Biochemist: A binder has to cover a target's exposed hydrophobic side chains without stranding the charged groups beside them. That is the problem on the bacterial hydrogenase assembly protein HypC.

The target sequence is: MCLAVPARVIEKDGDRAVADAMGNRWNIRITLTPDIEVGDVVLIHAGYAIAKVDEEEAKKTWELFEEIAHFEAERLKAEQQGGDDA

The starting minibinder is: SNDDLDEVVEVLIIEIDFVDRIADRLGPKVPDSVRRKVERLARLGEEAEENPSPELIKEIFKILVEVIKELRDIIRNQ

Predicted starting complex, target first:
């Protein structure tokens, strides 16, 4: 589950931008955050920069989503192994 | 522009449903303040489906992060 992917803006052109997330380039929309500039850190959600954050906040938010998704994946796995018989 | 935002809203609705299901499963362990935030997310999600806007989408995302953090903390303490 990639609710919020941290990335750094490397290009900006109108309402579109290119951001670098872990060495991969993403074409994103900046309609929600038109004030971002090259060098800013953003959270990518559904192909959009949804928030401008600092690096620490970006990592914490990404880890939060990863952790909750992990909890749910483990629960679903356990239900499929045991709960499906019910 | 509304077409572009429809896709963001669709994803947010899925995420609202996700946190609602977690809150329901946790039951009485979920504080009333968190329950109210989940209810607010549902109302804002319905509003966004009819009339999306950058401001509304960003508000939903902010509340969603808050709820997820509180639910994560509850799950950790089980």
């Amino acid at each position: 589950m990639c609710l919020a992917v941290p990335a750094r803006v490397i290009e900006k052109d109108g309402d579109r931008a290119v951001a670098d997330a872990m060495g991969n380039r993403w074409n994103i929309r900046i309609t929600l955050t038109p004030d971002i500039e090259v060098g800013d850190v953003v959270l990518i959600h559904a192909g959009y920069a949804i928030a401008k954050v600092d690096e620490e906040e970006a990592k914490k938010t990404w880890e939060l989503f990863e952790e909750i998704a992990h909890f749910e994946a483990e629960r679903l796995k356990a239900e499929q192994q045991g709960g499906d018989d019910a | 522009s509304n077409d572009d935002l429809d896709e963001v809203v669709e994803v947010l609705i899925i995420e609202i449903d996700f946190v609602d299901r977690i809150a329901d499963r946790l039951g009485p362990k979920v504080p009333d303040s968190v329950r109210r935030k989940v209810e607010r997310l549902a109302r804002l999600g319905e509003e966004a489906e009819e009339n999306p806007s950058p401001e509304l989408i960003k508000e939903i995302f902010k509340i969603l992060v808050e709820v997820i953090k509180e639910l994560r903390d509850i799950i950790r303490n089980q």

How do they meet?

Structural biologist: Binder helices 1 and 3 lie across the target's strands and loops around L32, H45 and Y48, and along its helix from L64 to R75. All structures and binding outcomes here are computed predictions, not measurements.

Biochemist: The first design carries the binder swaps V8N, F18Y, F61Y and I75R. How does it fare?

Structural biologist: It scores far below the start. All four add polarity at hydrophobic contacts, including F61's seat among target A4, L43, I50 and F65. Burying polar groups may be costly, but no reliable pose emerges to show it.

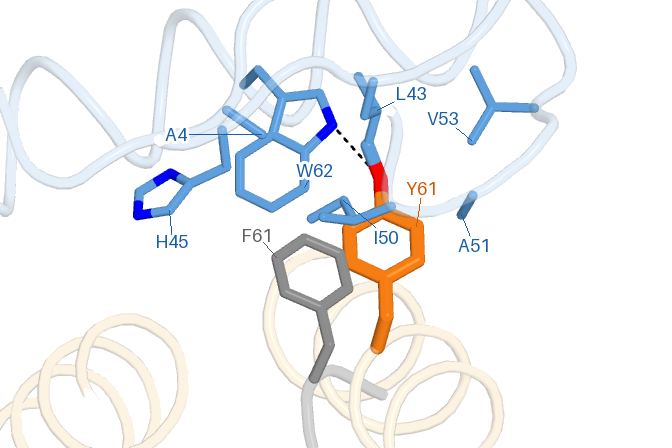
F61Y near target A4, L43 and I50, with the old side chain gray, the new one orange and target residues blue. In every panel, a dashed line is a polar contact in that particular model; only those that persist from model to model count as bonds in the text.

Biochemist: What about F18M and K69E on the starting design?

Structural biologist: The score is about level, so the start stays. F18 touches target M1, I68 and E72, whereas methionine here keeps only E72. Position 69 leans on target L64 with either charge, suggesting that its carbon stem makes the contact.

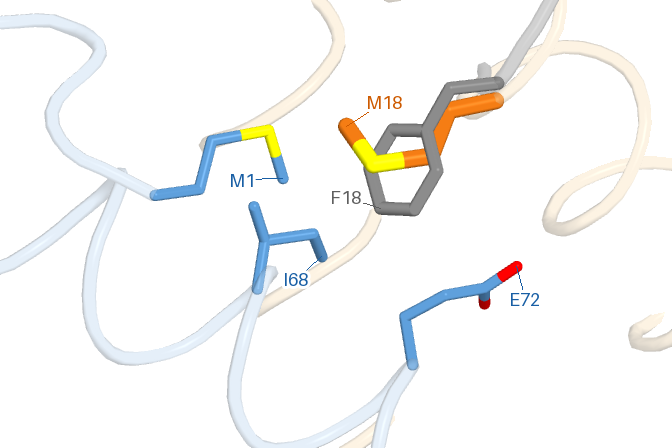
F18M beside target M1, I68 and E72.

Biochemist: And F18V with R72W?

Structural biologist: That is predicted to bind far more weakly. The short valine reaches only target M1. Tryptophan adds target I68 and F71, but trades arginine's salt bridge to target E67 for a hydrogen bond. Either swap could be responsible.

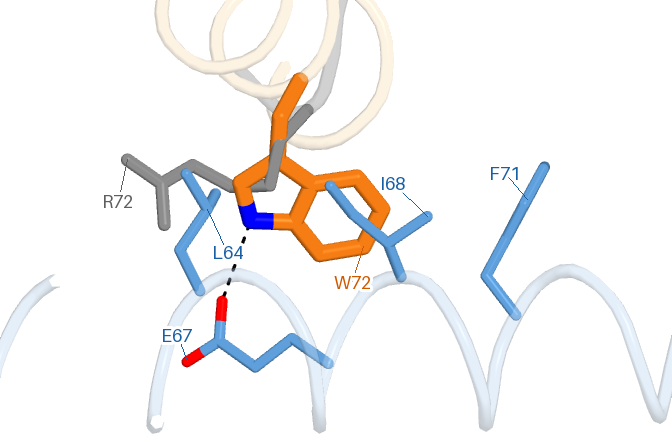
R72W with target L64, E67, I68 and F71.

Biochemist: How do R25M and P54L do?

Structural biologist: They are far inferior by the score. Methionine gives up the salt bridge to target E72 and lies against target F71 and R75. Leucine still meets target L32, but binder I57 and K58 lose their hold on that residue, so the beginning of helix 3 may sit less well.

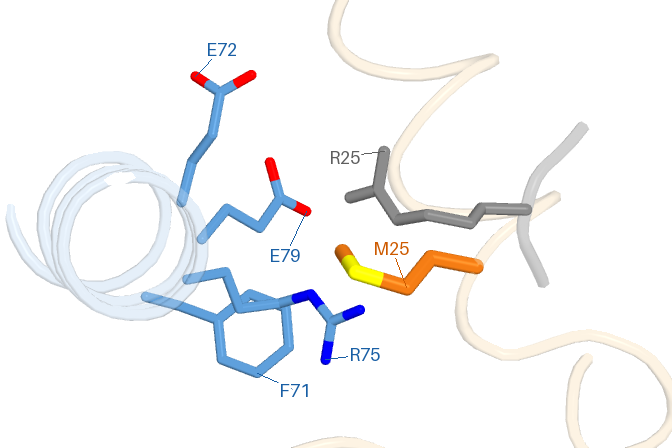
R25M among target F71, E72 and R75.

Biochemist: What happens with R25H and I68W?

Structural biologist: This design scores above the start and becomes the running best. Histidine rests on target F71 and R75, losing the bridge to target E72 but perhaps easing repulsion from R75. Methionine also removes that charge, so relief alone guarantees nothing. Tryptophan keeps target L64 and I68 while losing F65. Neither swap can take sole credit.

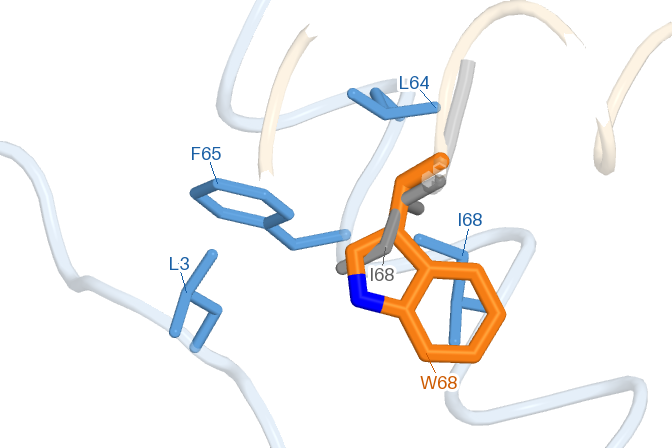
I68W beside target L3, L64, F65 and I68.

Biochemist: On that background, what of V8Q and L64F?

Structural biologist: Predicted binding is far worse, with no dependable pose. Beforehand, binder V8 touches target Y48 and binder L64 touches target L3. Both amides tried at position 8 accompany large drops, hinting at a hydrophobic preference, though neither comes alone.

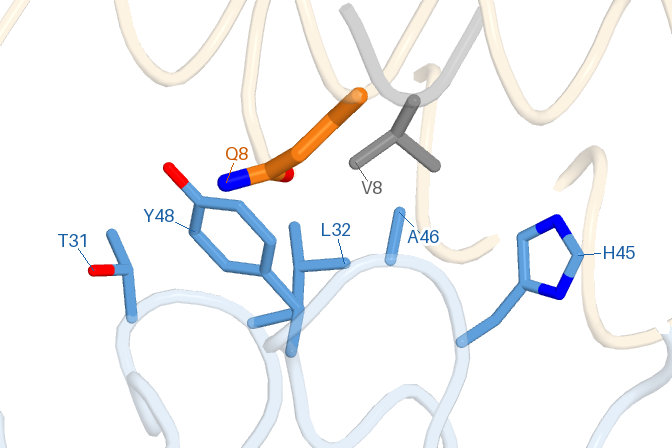
V8Q near target H45, A46 and Y48.

Biochemist: And I22L with R76Q?

Structural biologist: They score far below the running best. I22 lies against target F71 and R75, and R76 pairs with target E67. Leucine changes the branching and glutamine removes the charge, but the new pose is too uncertain to interpret.

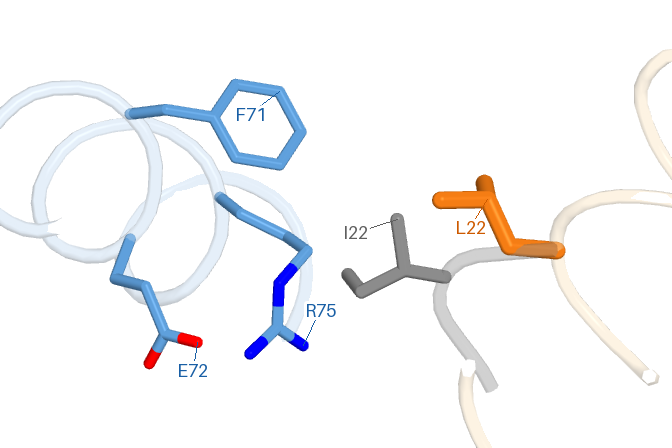
I22L with target F71, E72 and R75.

Biochemist: What do V8I, E15D, F18M and W68M do together?

Structural biologist: The design is predicted to bind more tightly, and all four carry forward. Isoleucine extends position 8 from target Y48 to A46 and I50. The shorter acid at 15 exchanges contact with target L3 for a hydrogen bond to target H45. M18 adds target M1, and M68 regains target F65, perhaps because flexible chains follow this surface closely. Binder R21 also gains a salt bridge to target E72. The swaps' separate contributions are unknown.

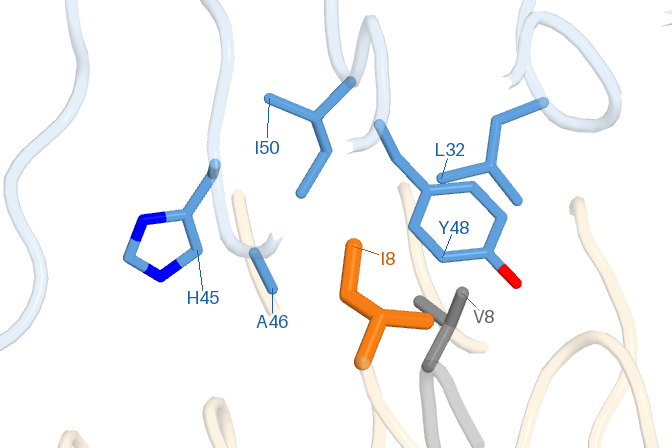
V8I among target A46, Y48 and I50.

Biochemist: From there, how do I57S and K69E compare?

Structural biologist: They score about the same and are not kept. Serine still touches target L32, as glutamate does target L64. Both helix 3 positions seem tolerant, and this charge reversal again shows no evident cost.

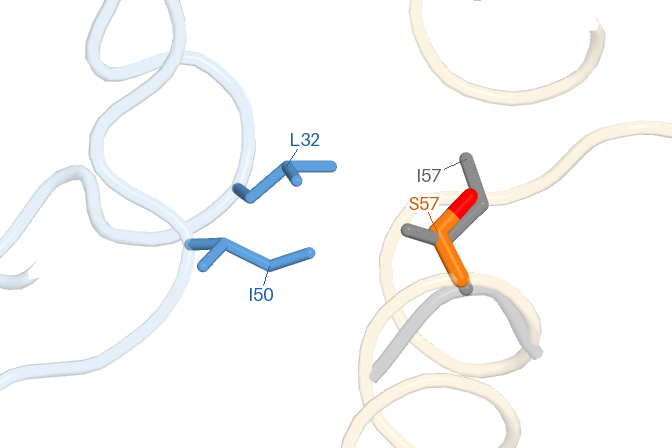
I57S beside target L32 and I50.

Biochemist: What about V11I and F61Y?

Structural biologist: That pair is predicted to bind far worse. Position 11 retains target C2, H45 and A46. F61 nestles among target L43, H45, I50 and F65, but tyrosine keeps only I50. I infer that its hydroxyl suits this largely nonpolar patch poorly, consistent with the first design, although V11I may contribute.

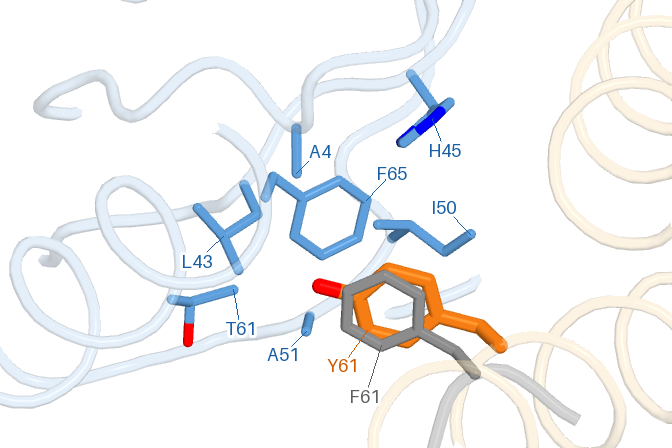
F61Y among target L43, H45, I50 and F65.

Biochemist: And K58R with R76E?

Structural biologist: The result is inferior by the score. Arginine preserves lysine's hydrogen bond to the backbone of target L32. Glutamate at 76, however, turns a salt bridge with target E67 into two neighbouring negative charges, the likelier cause.

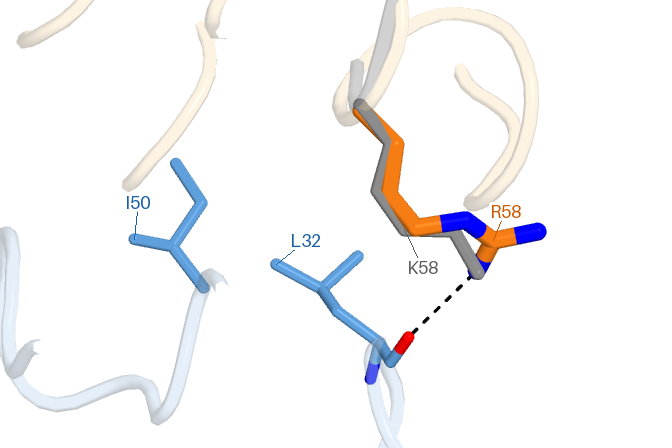
K58R near target L32 and I50.

Biochemist: Where do D4E, L5F, H25D and E46R land?

Structural biologist: Roughly level with the running best, which stays. E4 loses the salt bridge to target R29 but hydrogen bonds to target T31. F5 spreads from target Y48 onto T31 and L32, while D25 keeps target R75 and loses F71. Position 46, on helix 2, has no lasting target contact either way. Gains and losses may cancel.

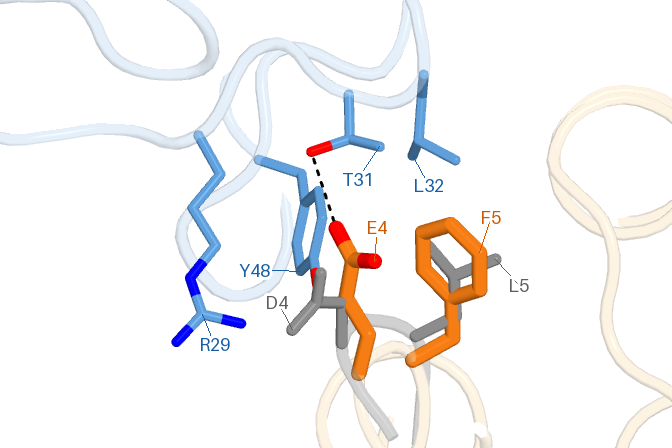
D4E and L5F with target R29, T31, L32 and Y48.

Biochemist: How about I8V, I57V, V65T and R72F?

Structural biologist: Modelled binding is far weaker. Position 8 loses target I50, although V57 picks it up. Threonine places a hydroxyl near target F65. F72 adds target I68, but binder R76 loses its bridge to target E67. Several costs may be adding up.

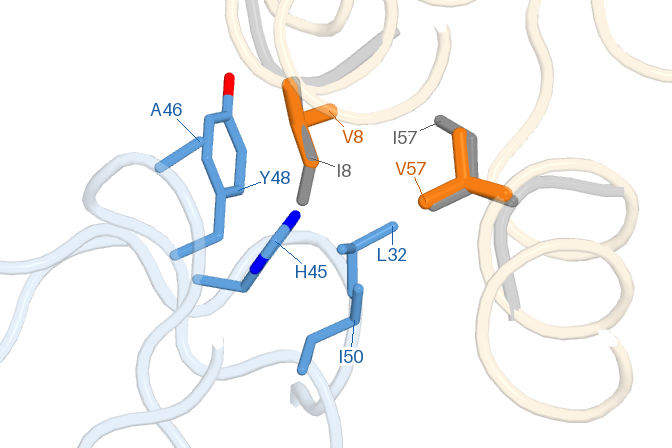
I8V and I57V near target L32, Y48 and I50.

Biochemist: What comes of H25R and I75Q?

Structural biologist: They score below the running best. Arginine recovers its bridge to target E72, but binder R21 loses its own, and a positive charge returns beside target R75. Glutamine still meets target F71, though an amide is probably a poorer partner for that ring than isoleucine.

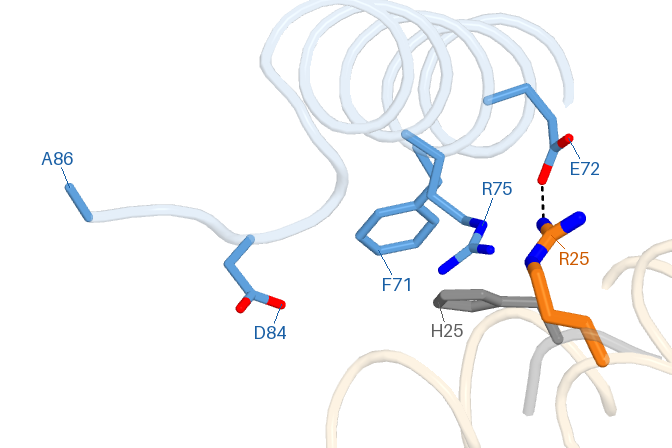
H25R beside target F71, E72 and R75.

Biochemist: And L5P, L12P, I22F and L26E?

Structural biologist: This design is far inferior by the score, and the binder moves. P5 leaves target Y48, P12 now meets target F65, F22 keeps target F71 without E72, and E26 loses a glancing contact with that ring. Proline lacks the backbone hydrogen a helix needs, so two of them plausibly distort helix 1.

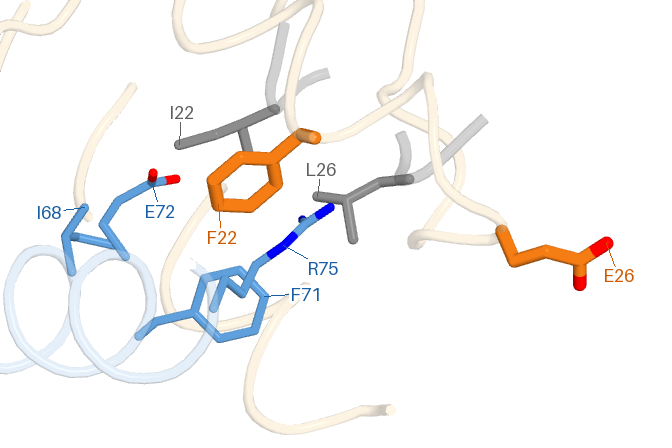
I22F and L26E with target I68, F71, E72 and R75.

Biochemist: What of R21F, I22V, R72F and I75Y?

Structural biologist: They are predicted to bind far more weakly, again with a displaced pose. Positions 21 and 22 disengage, giving up the bridge to target E72 and a contact with target F71. F72 and Y75 still touch the target helix, but the added rings apparently cannot compensate.

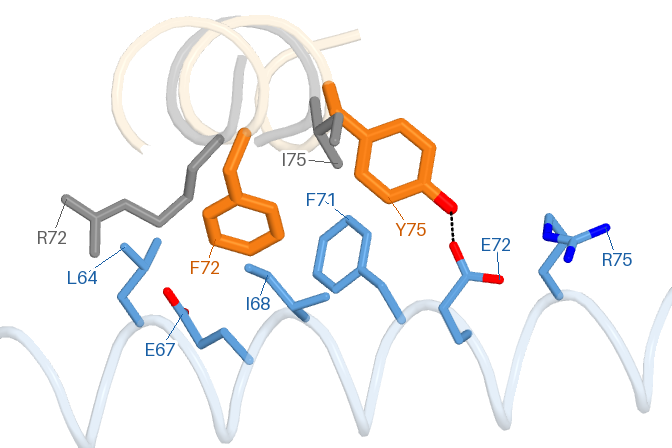
R72F and I75Y near target L64, E67, I68 and F71, with the old binder laid onto the new pose.

Biochemist: How do I8M, I22D, I57M and M68F fare?

Structural biologist: They score far below the running best. M8 trades target A46 and I50 for L32 and H45, M57 only grazes target L32, and F68 adds target L3. D22 pairs with target R75 but sits near the like charge of target E72, which loses its bridge to binder R21. An acid may be awkward there.

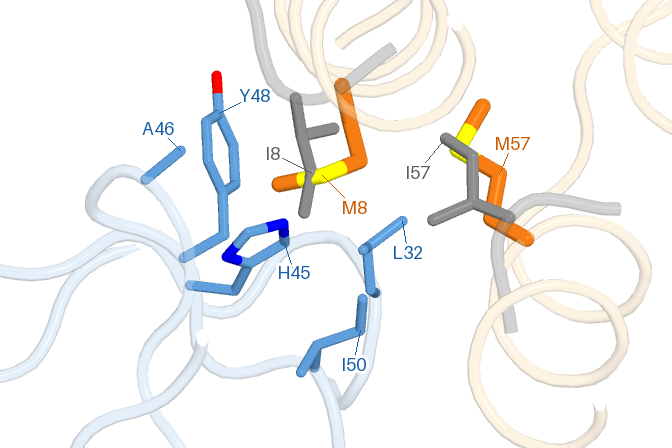
I8M and I57M among target L32, H45, Y48 and I50.

Biochemist: And I8L with R76Y?

Structural biologist: That is predicted to bind worse. Leucine, like methionine, leaves target A46 and I50 for L32 and H45, suggesting that shape matters at position 8. Tyrosine merely brushes the target helix and cannot form the salt bridge to target E67, although binder R72 now makes one.

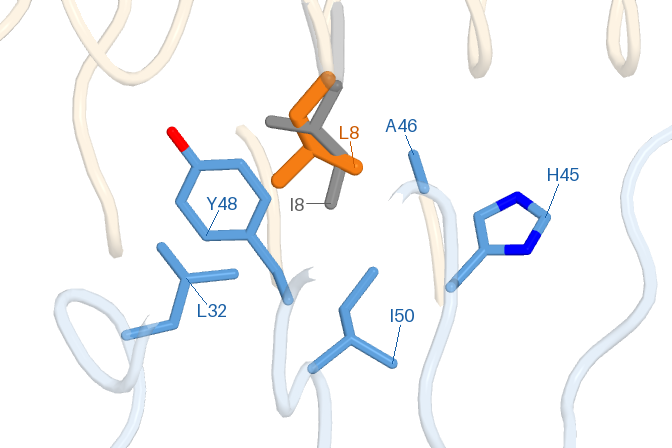
I8L with target L32, H45, A46, Y48 and I50.

Biochemist: What about H25K and R72G?

Structural biologist: By the score, they are far inferior. Lysine loses target F71 and brings a positive charge toward target R75. Glycine removes the side chain lying along target L64 and E67, and may also loosen helix 3.

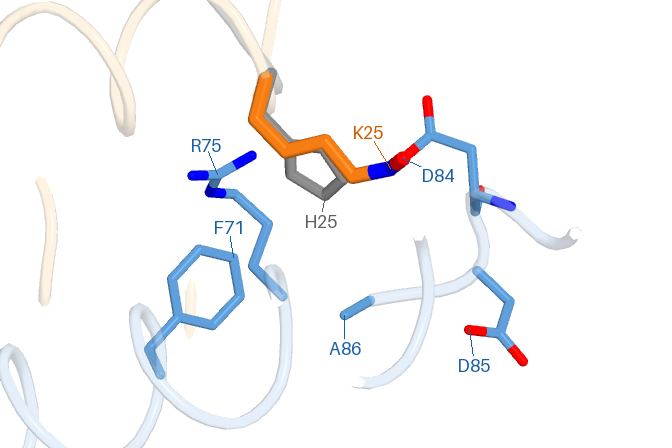
H25K near target F71 and R75.

Biochemist: Which design is best overall?

Structural biologist: The one carrying V8I, E15D, F18M, R25H and I68M relative to the start. It is predicted to bind far better than the start, with a confidently modelled interface.

Its sequence is: SNDDLDEIVEVLIIDIDMVDRIADHLGPKVPDSVRRKVERLARLGEEAEENPSPELIKEIFKILVEVMKELRDIIRNQ

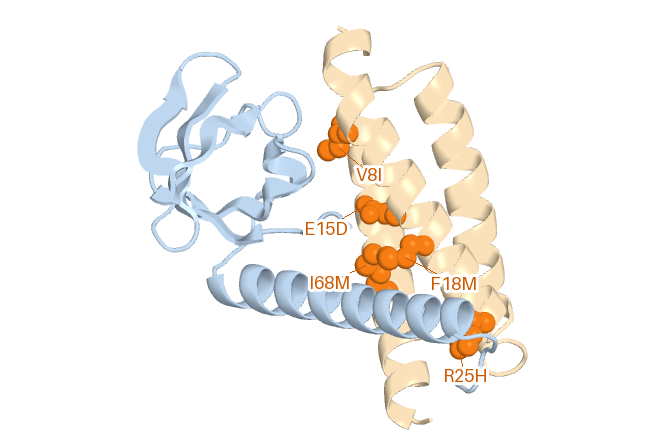
The final complex, with the target pale blue, the binder pale orange and side chains that differ from the start as orange spheres.

Biochemist: So what does this target want from a binder?

Structural biologist: The predictions favor a closely fitted hydrophobic middle with polar partners around it, though grouped swaps leave each preference an inference. Toward the target's strands, they favor isoleucine at binder position 8, phenylalanine at 61, and aspartate at 15 to hydrogen bond with target H45. Along the target's helix, they favor flexible methionines at 18 and 68, isoleucines at 22 and 75 and histidine at 25 around target F71, and arginines at 21 and 76 to pair with target E72 and E67. Binder positions 57 and 69 appear more forgiving.

They disfavor amides at 8, tyrosine at 61, losing the positive charge at 76, aromatics or glycine in place of binder R72, and prolines in helix 1. Arginine or lysine at 25, beside target R75, also calls for caution.